# A nanobody against a DUF3293 domain-containing protein from Idiomarina

Target sequence: MDKQLMQAYQATNYVIDTQPPVTVRIGQSARALLKSATAIRSLSIITGYNPRSHRVSDAVNAAAHQRLRTAIHAVPGADIMATSVAQDPNQQWPDERGFLVANLSMEALSVLARGFDQHAVVWMPAPEFIAEVVVVDSSIA

Starting nanobody (VHH), 112 residues: EVQLVESGGGLVQAGGSLRLSCVASGIVSKDKFMAWYRQPPGNERDWVATIILGMTKYADSVKGRFTVSRDNAKNTLYLQMNSLEPEDTATYYCWDIFKDIWGQGTLVTVSS

Folding the sequences together gives this model.
Amino acid sequence: MDKQLMQAYQATNYVIDTQPPVTVRIGQSARALLKSATAIRSLSIITGYNPRSHRVSDAVNAAAHQRLRTAIHAVPGADIMATSVAQDPNQQWPDERGFLVANLSMEALSVLARGFDQHAVVWMPAPEFIAEVVVVDSSIA
Amino acid sequence: EVQLVESGGGLVQAGGSLRLSCVASGIVSKDKFMAWYRQPPGNERDWVATIILGMTKYADSVKGRFTVSRDNAKNTLYLQMNSLEPEDTATYYCWDIFKDIWGQGTLVTVSS
């Protein structure tokens, strides 16, 4: 992953569609997204948008978004808590819709990310839920 | 390219069993995320079961009666269906979620 792409992830505002909306940034705690739920072991943010970090059409992104929703629902123990929008404050990268997901294991998260050709995900493990960028491998053809 | 072919459907009396197969051909990725769906006559496709990394999940309507499994050496996904009910009548499809590829379907008819 090139350094400019990593810096873009680190600068990104991850706006979570809660009421009111919550913005998550890399390096900050996401505990504000937790209610009294004591069973949450992790939070993650994952997108199906713009695979391999290349812009694709809105229609392709919307279809991938719905396939990703379906895929997450099929993972035992995982729960979609909200939708998300990744916003580049420098407007060098288009908005990317995704999901805030509770209790994905890193293994399951990595499989999903590779399957949707994503270079990285946001990982927020218990107990601090500090948001970090995790680089994942590409899918093997 | 990847192609999916379902087989094993047929007519069975209520209470019976069937085993469906979904054979994948073409280049097989390391990470497989496969699902079974069914489309009852005149209705939309409904999710049945999913397998990812050996983890399985089932729709409530089939839990305890259906089992999904995979034979990686044969690139084959199975759906074992026990205690079949007339409501299980549908065309059954397998889906490769990552490649967004569906099979042609295999018809299961459960008679009373």

The site was a largely helical surface of the target. One stretch ran from R67 through T70, A71, H73 and A74 into a loop at V75 and P76, and another carried E107, A108, V111, L112, R114, G115 and F116. Numbering is sequential along each chain and follows no antibody scheme.

In the starting model, the nanobody's F33 and F98 covered the hydrophobic middle of the site, while its D31 and D100 formed salt bridges with target R114 and R67, respectively. All structures and outcomes were computed, not measured, with each mutation judged from a prediction of the complex. Each variant was compared with its parent sequence, the best design up to that point.

## The two arginines and CDR1

D100S, in CDR3, weakened the modelled interaction. The aspartate had lain against target R67 as well as pairing with its charge, whereas the shorter serine hardly reached it. Binder W95 also lost target T70, and new contacts from binder F33 to V111 and I52 to A108 evidently did not compensate.

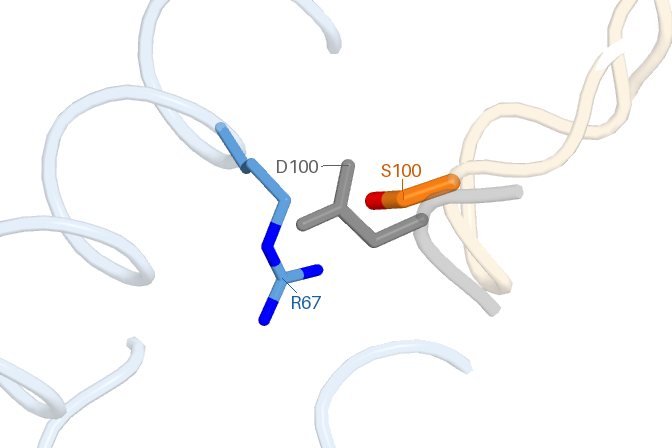
D100S beside target R67, with the old side chain in gray, the new one in orange and target residues in blue. Here and below, any dashes link polar atoms that lie close in one sampled model; a bond that most other predictions lack is treated as absent in the text.

Combining S29R, F33L and D100F also gave a weaker predicted interaction. Where serine had made no steady contact, R29 brought a positive charge close to target R114. L33 kept target A71 and A74 but lost V75 and L112. F100 rested on R67 without a salt bridge, and that arginine lost both its contact with binder W95 and its hydrogen bond to the I97 backbone. No single mutation could be blamed.

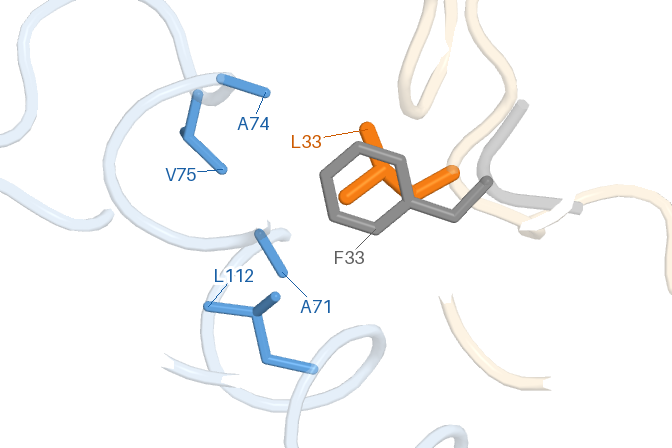
F33L with target A71, A74, V75 and L112.

With D31Q alone, the modelled interaction weakened. Glutamine still touched target V111 but could not form the salt bridge with R114, which suggested that a negative charge was useful at this edge of the site.

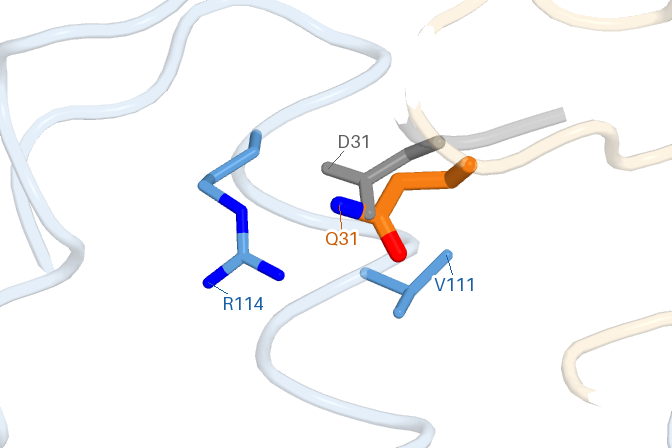
D31Q with target V111 and R114.

K32P strengthened the modelled interaction and was carried forward into the parent sequence. Neither lysine nor proline made steady contact with the target, so the contacts did not explain the gain. Proline may have restrained CDR1 in a suitable shape, or removing a positive charge may have helped.

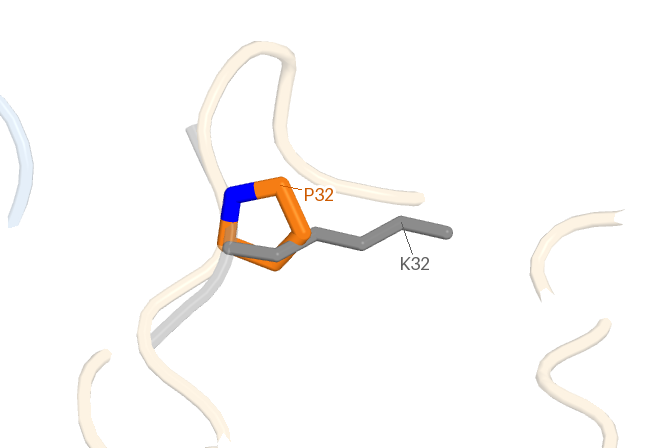
K32P, with no target residue close enough to be drawn.

## CDR2 and the hydrophobic middle

K57Q with D100T made the predicted interaction far weaker, and the nanobody could no longer be placed reliably. In the parent, binder K57 had hydrogen-bonded to the backbone of target H73 and lain along A74 and P76, while D100 held R67. Altering both polar attachments at once may have been too much, though their shares could not be separated.

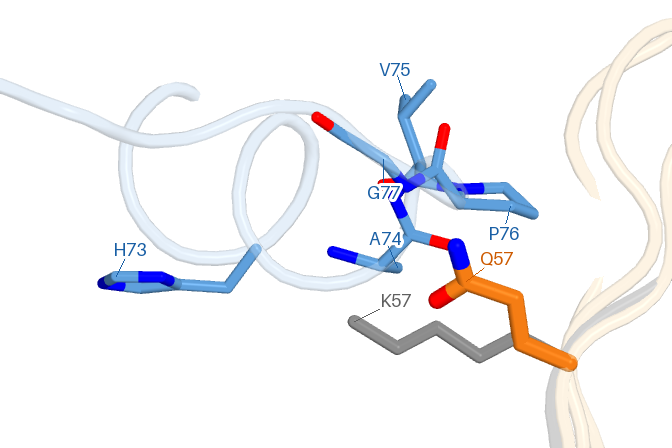
K57Q laid onto the parent's pose, with target H73, A74, V75, P76 and G77.

F33D, F98Y and D100F together weakened the modelled interaction sharply, again leaving the binding geometry uncertain. Binder F33 had covered target A71, A74, V75 and L112, and F98 had covered V111, L112, G115 and F116. A carboxylate and a hydroxyl would be costly to bury on such a nonpolar surface, and the pairing with R67 was removed as well.

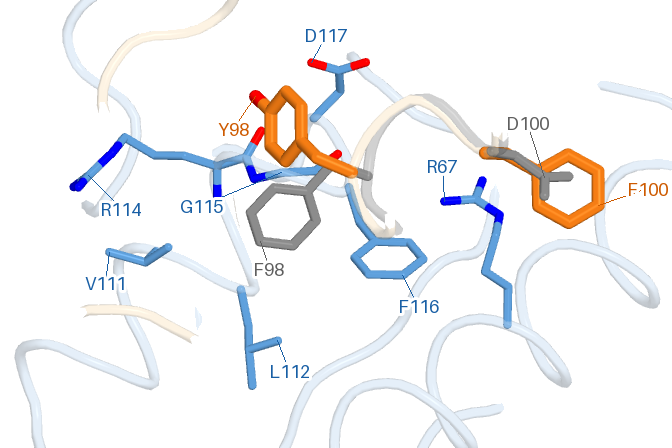
F98Y and D100F laid onto the parent's pose, with target R67, V111, L112, R114, G115, F116 and D117.

The pair F33I and F98H produced a weaker modelled interaction. I33 kept target A71 and L112, lost A74 and V75 and reached V111, while binder I52 picked up V75. H98 preserved a backbone hydrogen bond to R67, but of the phenylalanine's hydrophobic patch it retained only G115. The smaller, more polar ring probably filled that space poorly, although the mutation was not tested alone.

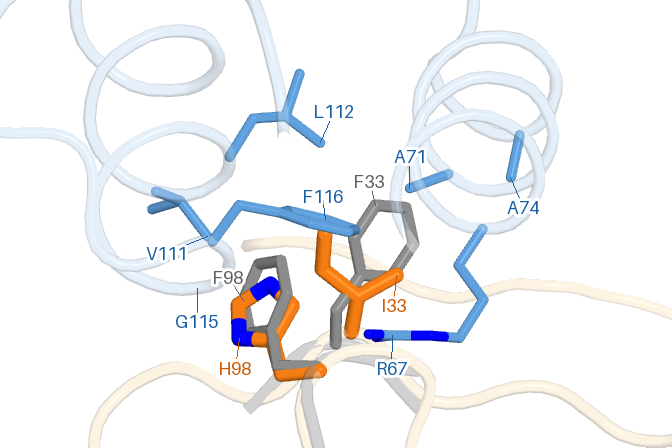
F98H and F33I with target R67, A71, A74, V111, L112, G115 and F116.

The predicted interaction also declined with M55D, in CDR2. Methionine had rested against the ring of target P76, which aspartate only grazed. A short, charged side chain was presumably a poor substitute for a flexible, nonpolar one there.

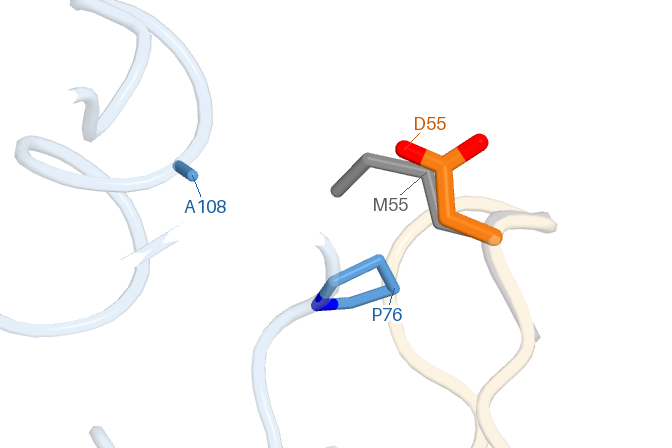
M55D with target P76 and A108.

K99L left the modelled interaction essentially unchanged and was not kept. This CDR3 position had no steady target contact with either side chain. Binder K57 lost its contact with target P76, at no evident cost.

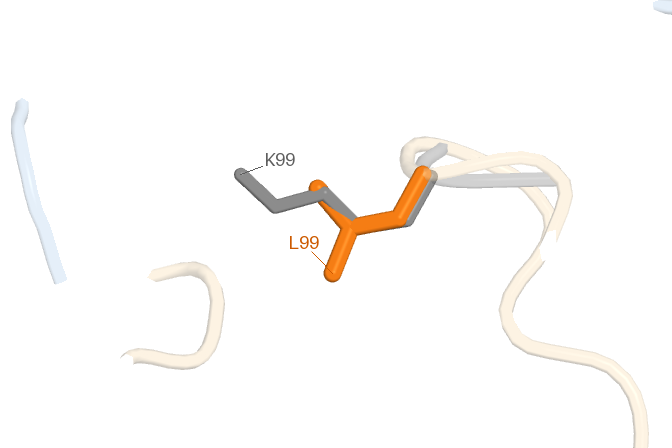
K99L, with no target residue near enough to appear.

F33L with M34E made the modelled interaction stronger, and both entered the parent sequence. Leucine kept only target A71 from the phenylalanine's contacts, binder I52 gained V75, and position 34 made no steady contact before or after. These contacts offered no clear reason for the gain, and neither mutation could be credited alone. Still, an aromatic ring at 33 was evidently dispensable, and F33L need not have caused the earlier loss alongside S29R and D100F.

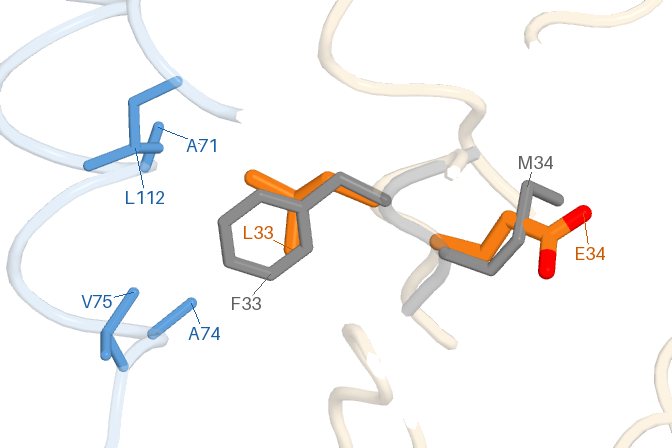
F33L and M34E with target A71, A74, V75 and L112.

## The helix around V111

A large drop in the predicted interaction followed D31K, I52F and L53N. K31 still touched target V111 and traded the R114 salt bridge for one with E107, while F52 kept V75 and V111 and added A108. However, binder L53 had spanned E107, A108 and V111, and asparagine merely brushed E107. Losing that nonpolar cover was a plausible cause, as were the charge reversal and the extra bulk at 52.

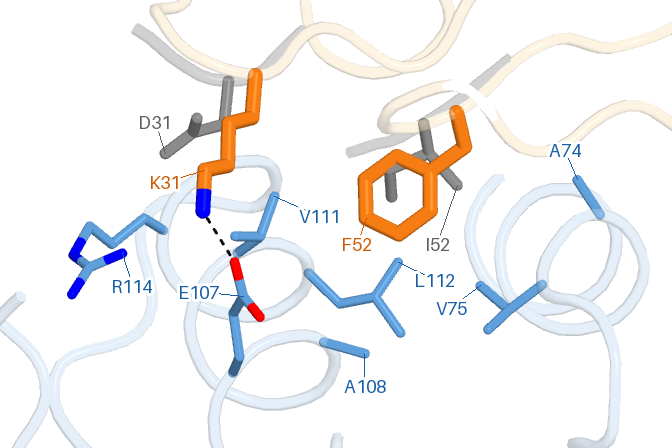
I52F and D31K with target A74, V75, E107, A108, V111, L112 and R114.

With L53G and F98L, the modelled interaction was again much weaker. Glycine gave up nearly all of the leucine's contact, and L98 kept target G115 and F116 but fell short of V111 and L112. Binder I52 shifted from V75 to A108, and target R67 lost its contact with W95 and its hydrogen bond to the I97 backbone. Both mutations uncovered V111, consistent with this helix needing sizeable hydrophobic partners.

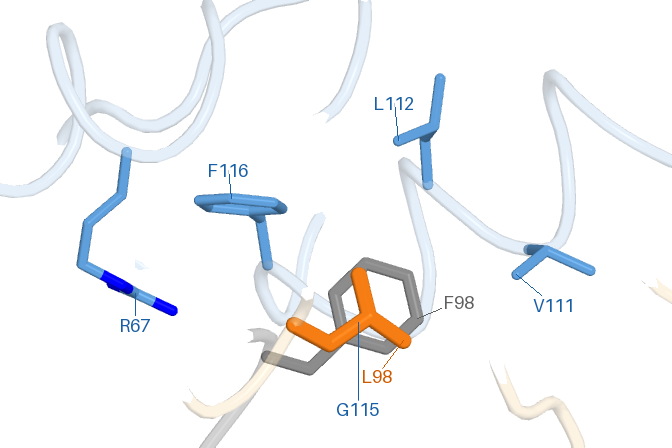
F98L with target R67, V111, L112, G115 and F116.

## CDR3 and the surface around R67

K99L, tried on the updated parent, again made no appreciable difference to the modelled interaction and was left out. Neither residue engaged the target steadily, so the position seemed indifferent to this swap.

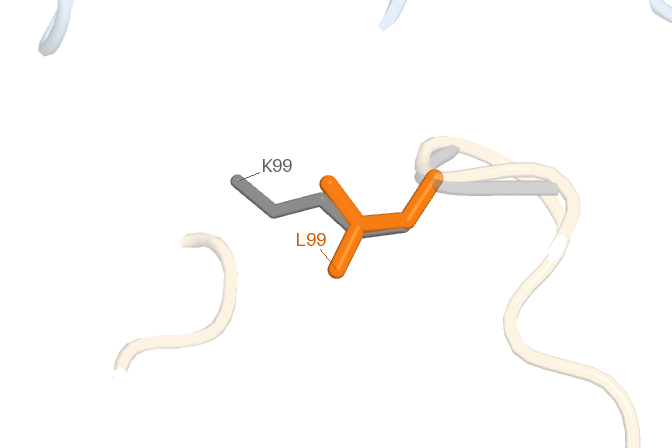
K99L in the updated parent, with no target residue close enough to show.

D31E, E34Q and I97L together strengthened the predicted interaction, and all were carried forward. In the parent, binder I97 had touched only target R67. Leucine kept that contact and the backbone hydrogen bond while also reaching T70, A71 and F116, perhaps because it branches farther from the backbone. Binder L33 regained A74, and Q34 made no steady contact. E31 stayed on V111 and remained acidic but lost the R114 salt bridge, so that bridge was not indispensable. The broader fit of L97 was the most visible explanation, but no variant isolated it.

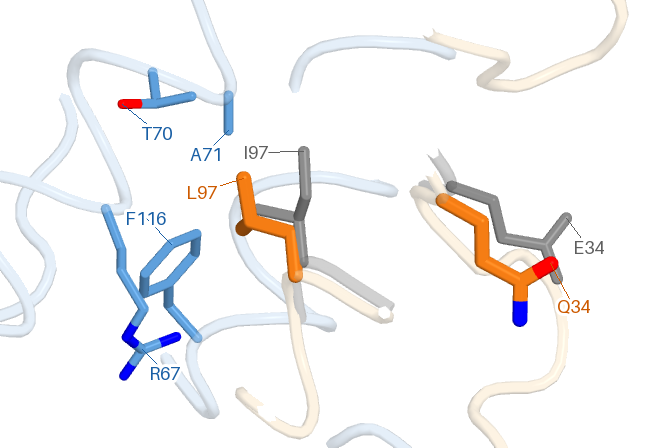
I97L and E34Q with target R67, T70, A71 and F116.

L33F, L53D and L97K left the modelled interaction far weaker, with no dependable placement of the nanobody. D53 would have brought a negative charge toward target E107 and the nonpolar A108 and V111. K97 would have put a positive one beside R67, where leucine had fitted. These seemed likelier causes than replacing L33, against A71 and A74, with the phenylalanine that earlier parents had accommodated.

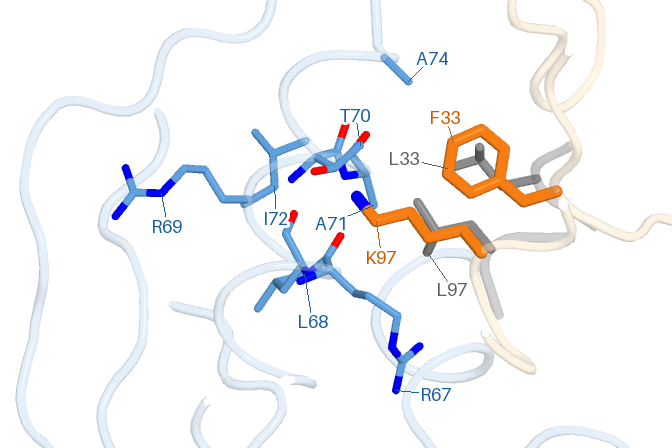
L97K and L33F laid onto the parent's pose, with target R67, L68, R69, T70, A71, I72 and A74.

D100W weakened the modelled interaction. Tryptophan touched target R67 and T70 but made no salt bridge. Meanwhile R67 lost its contact with binder W95 and its hydrogen bond to the L97 backbone, and binder K57 lost target A74. The earlier variant with F100 had shown similar losses at R67, suggesting that a bulky ring here disturbed its neighbors.

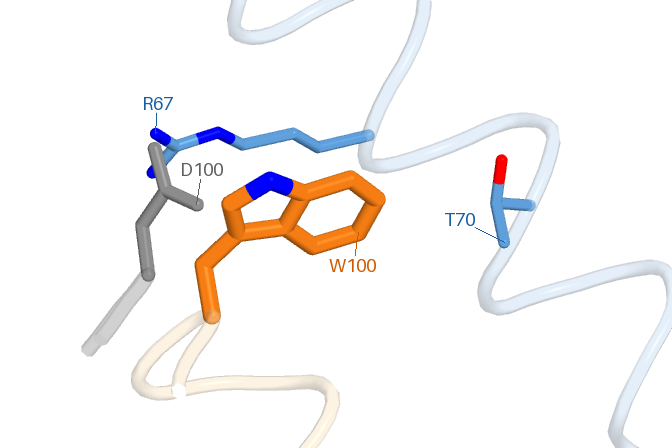
D100W with target R67 and T70.

After D100N the predicted interaction held about level, and the parent kept its aspartate. Asparagine lost the salt bridge but, being nearly the same shape, still lay against target R67. Taken with the serine and tryptophan results, this implied that fit mattered more than charge at position 100.

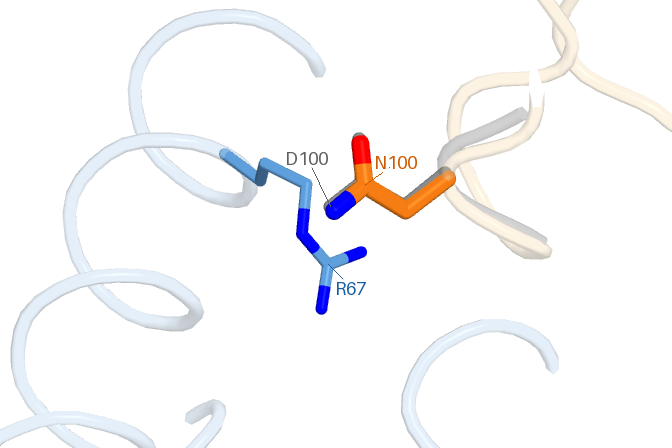
D100N with target R67.

## The whole interface

The best design overall was: EVQLVESGGGLVQAGGSLRLSCVASGIVSKEPLQAWYRQPPGNERDWVATIILGMTKYADSVKGRFTVSRDNAKNTLYLQMNSLEPEDTATYYCWDLFKDIWGQGTLVTVSS

It differed from the start by D31E, K32P, F33L, M34Q and I97L. Its modelled interaction was far stronger, and its interface was predicted with confidence.

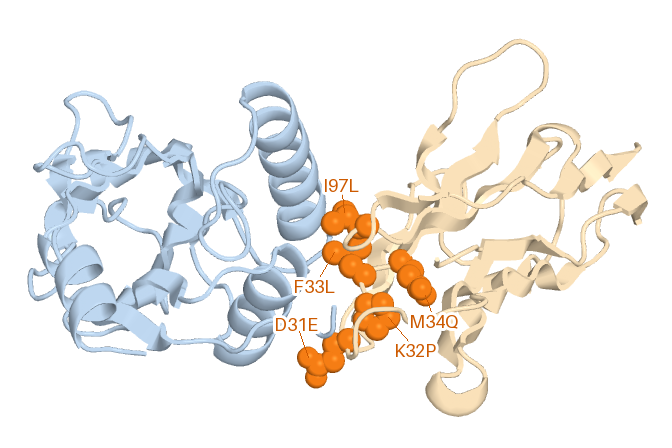
The final complex, with the target in pale blue, the binder in pale orange and side chains that differ from the start as orange spheres.

The predictions favored hydrophobic cover across the middle of the site: binder F98 over target V111, L112, G115 and F116, L97 reaching T70, A71 and F116, and L33 against A71 and A74. In CDR2 they favored nonpolar I52 and L53 around V111 and M55 at P76, with K57 hydrogen-bonded to the H73 backbone. Much of this evidence came from combined mutations, so individual preferences remained tentative.

At the edges, the models favored an acidic residue at binder position 31, and aspartate or asparagine at 100, with W95 and the backbone of 97 also holding target R67. Proline at 32 helped without steady target contact. The changes to avoid, on these predictions, were charged or polar replacements at 33, 53, 55, 97 and 98, smaller side chains at 53 and 98, positive charges near target R67 or R114, and a very small or bulky residue at 100.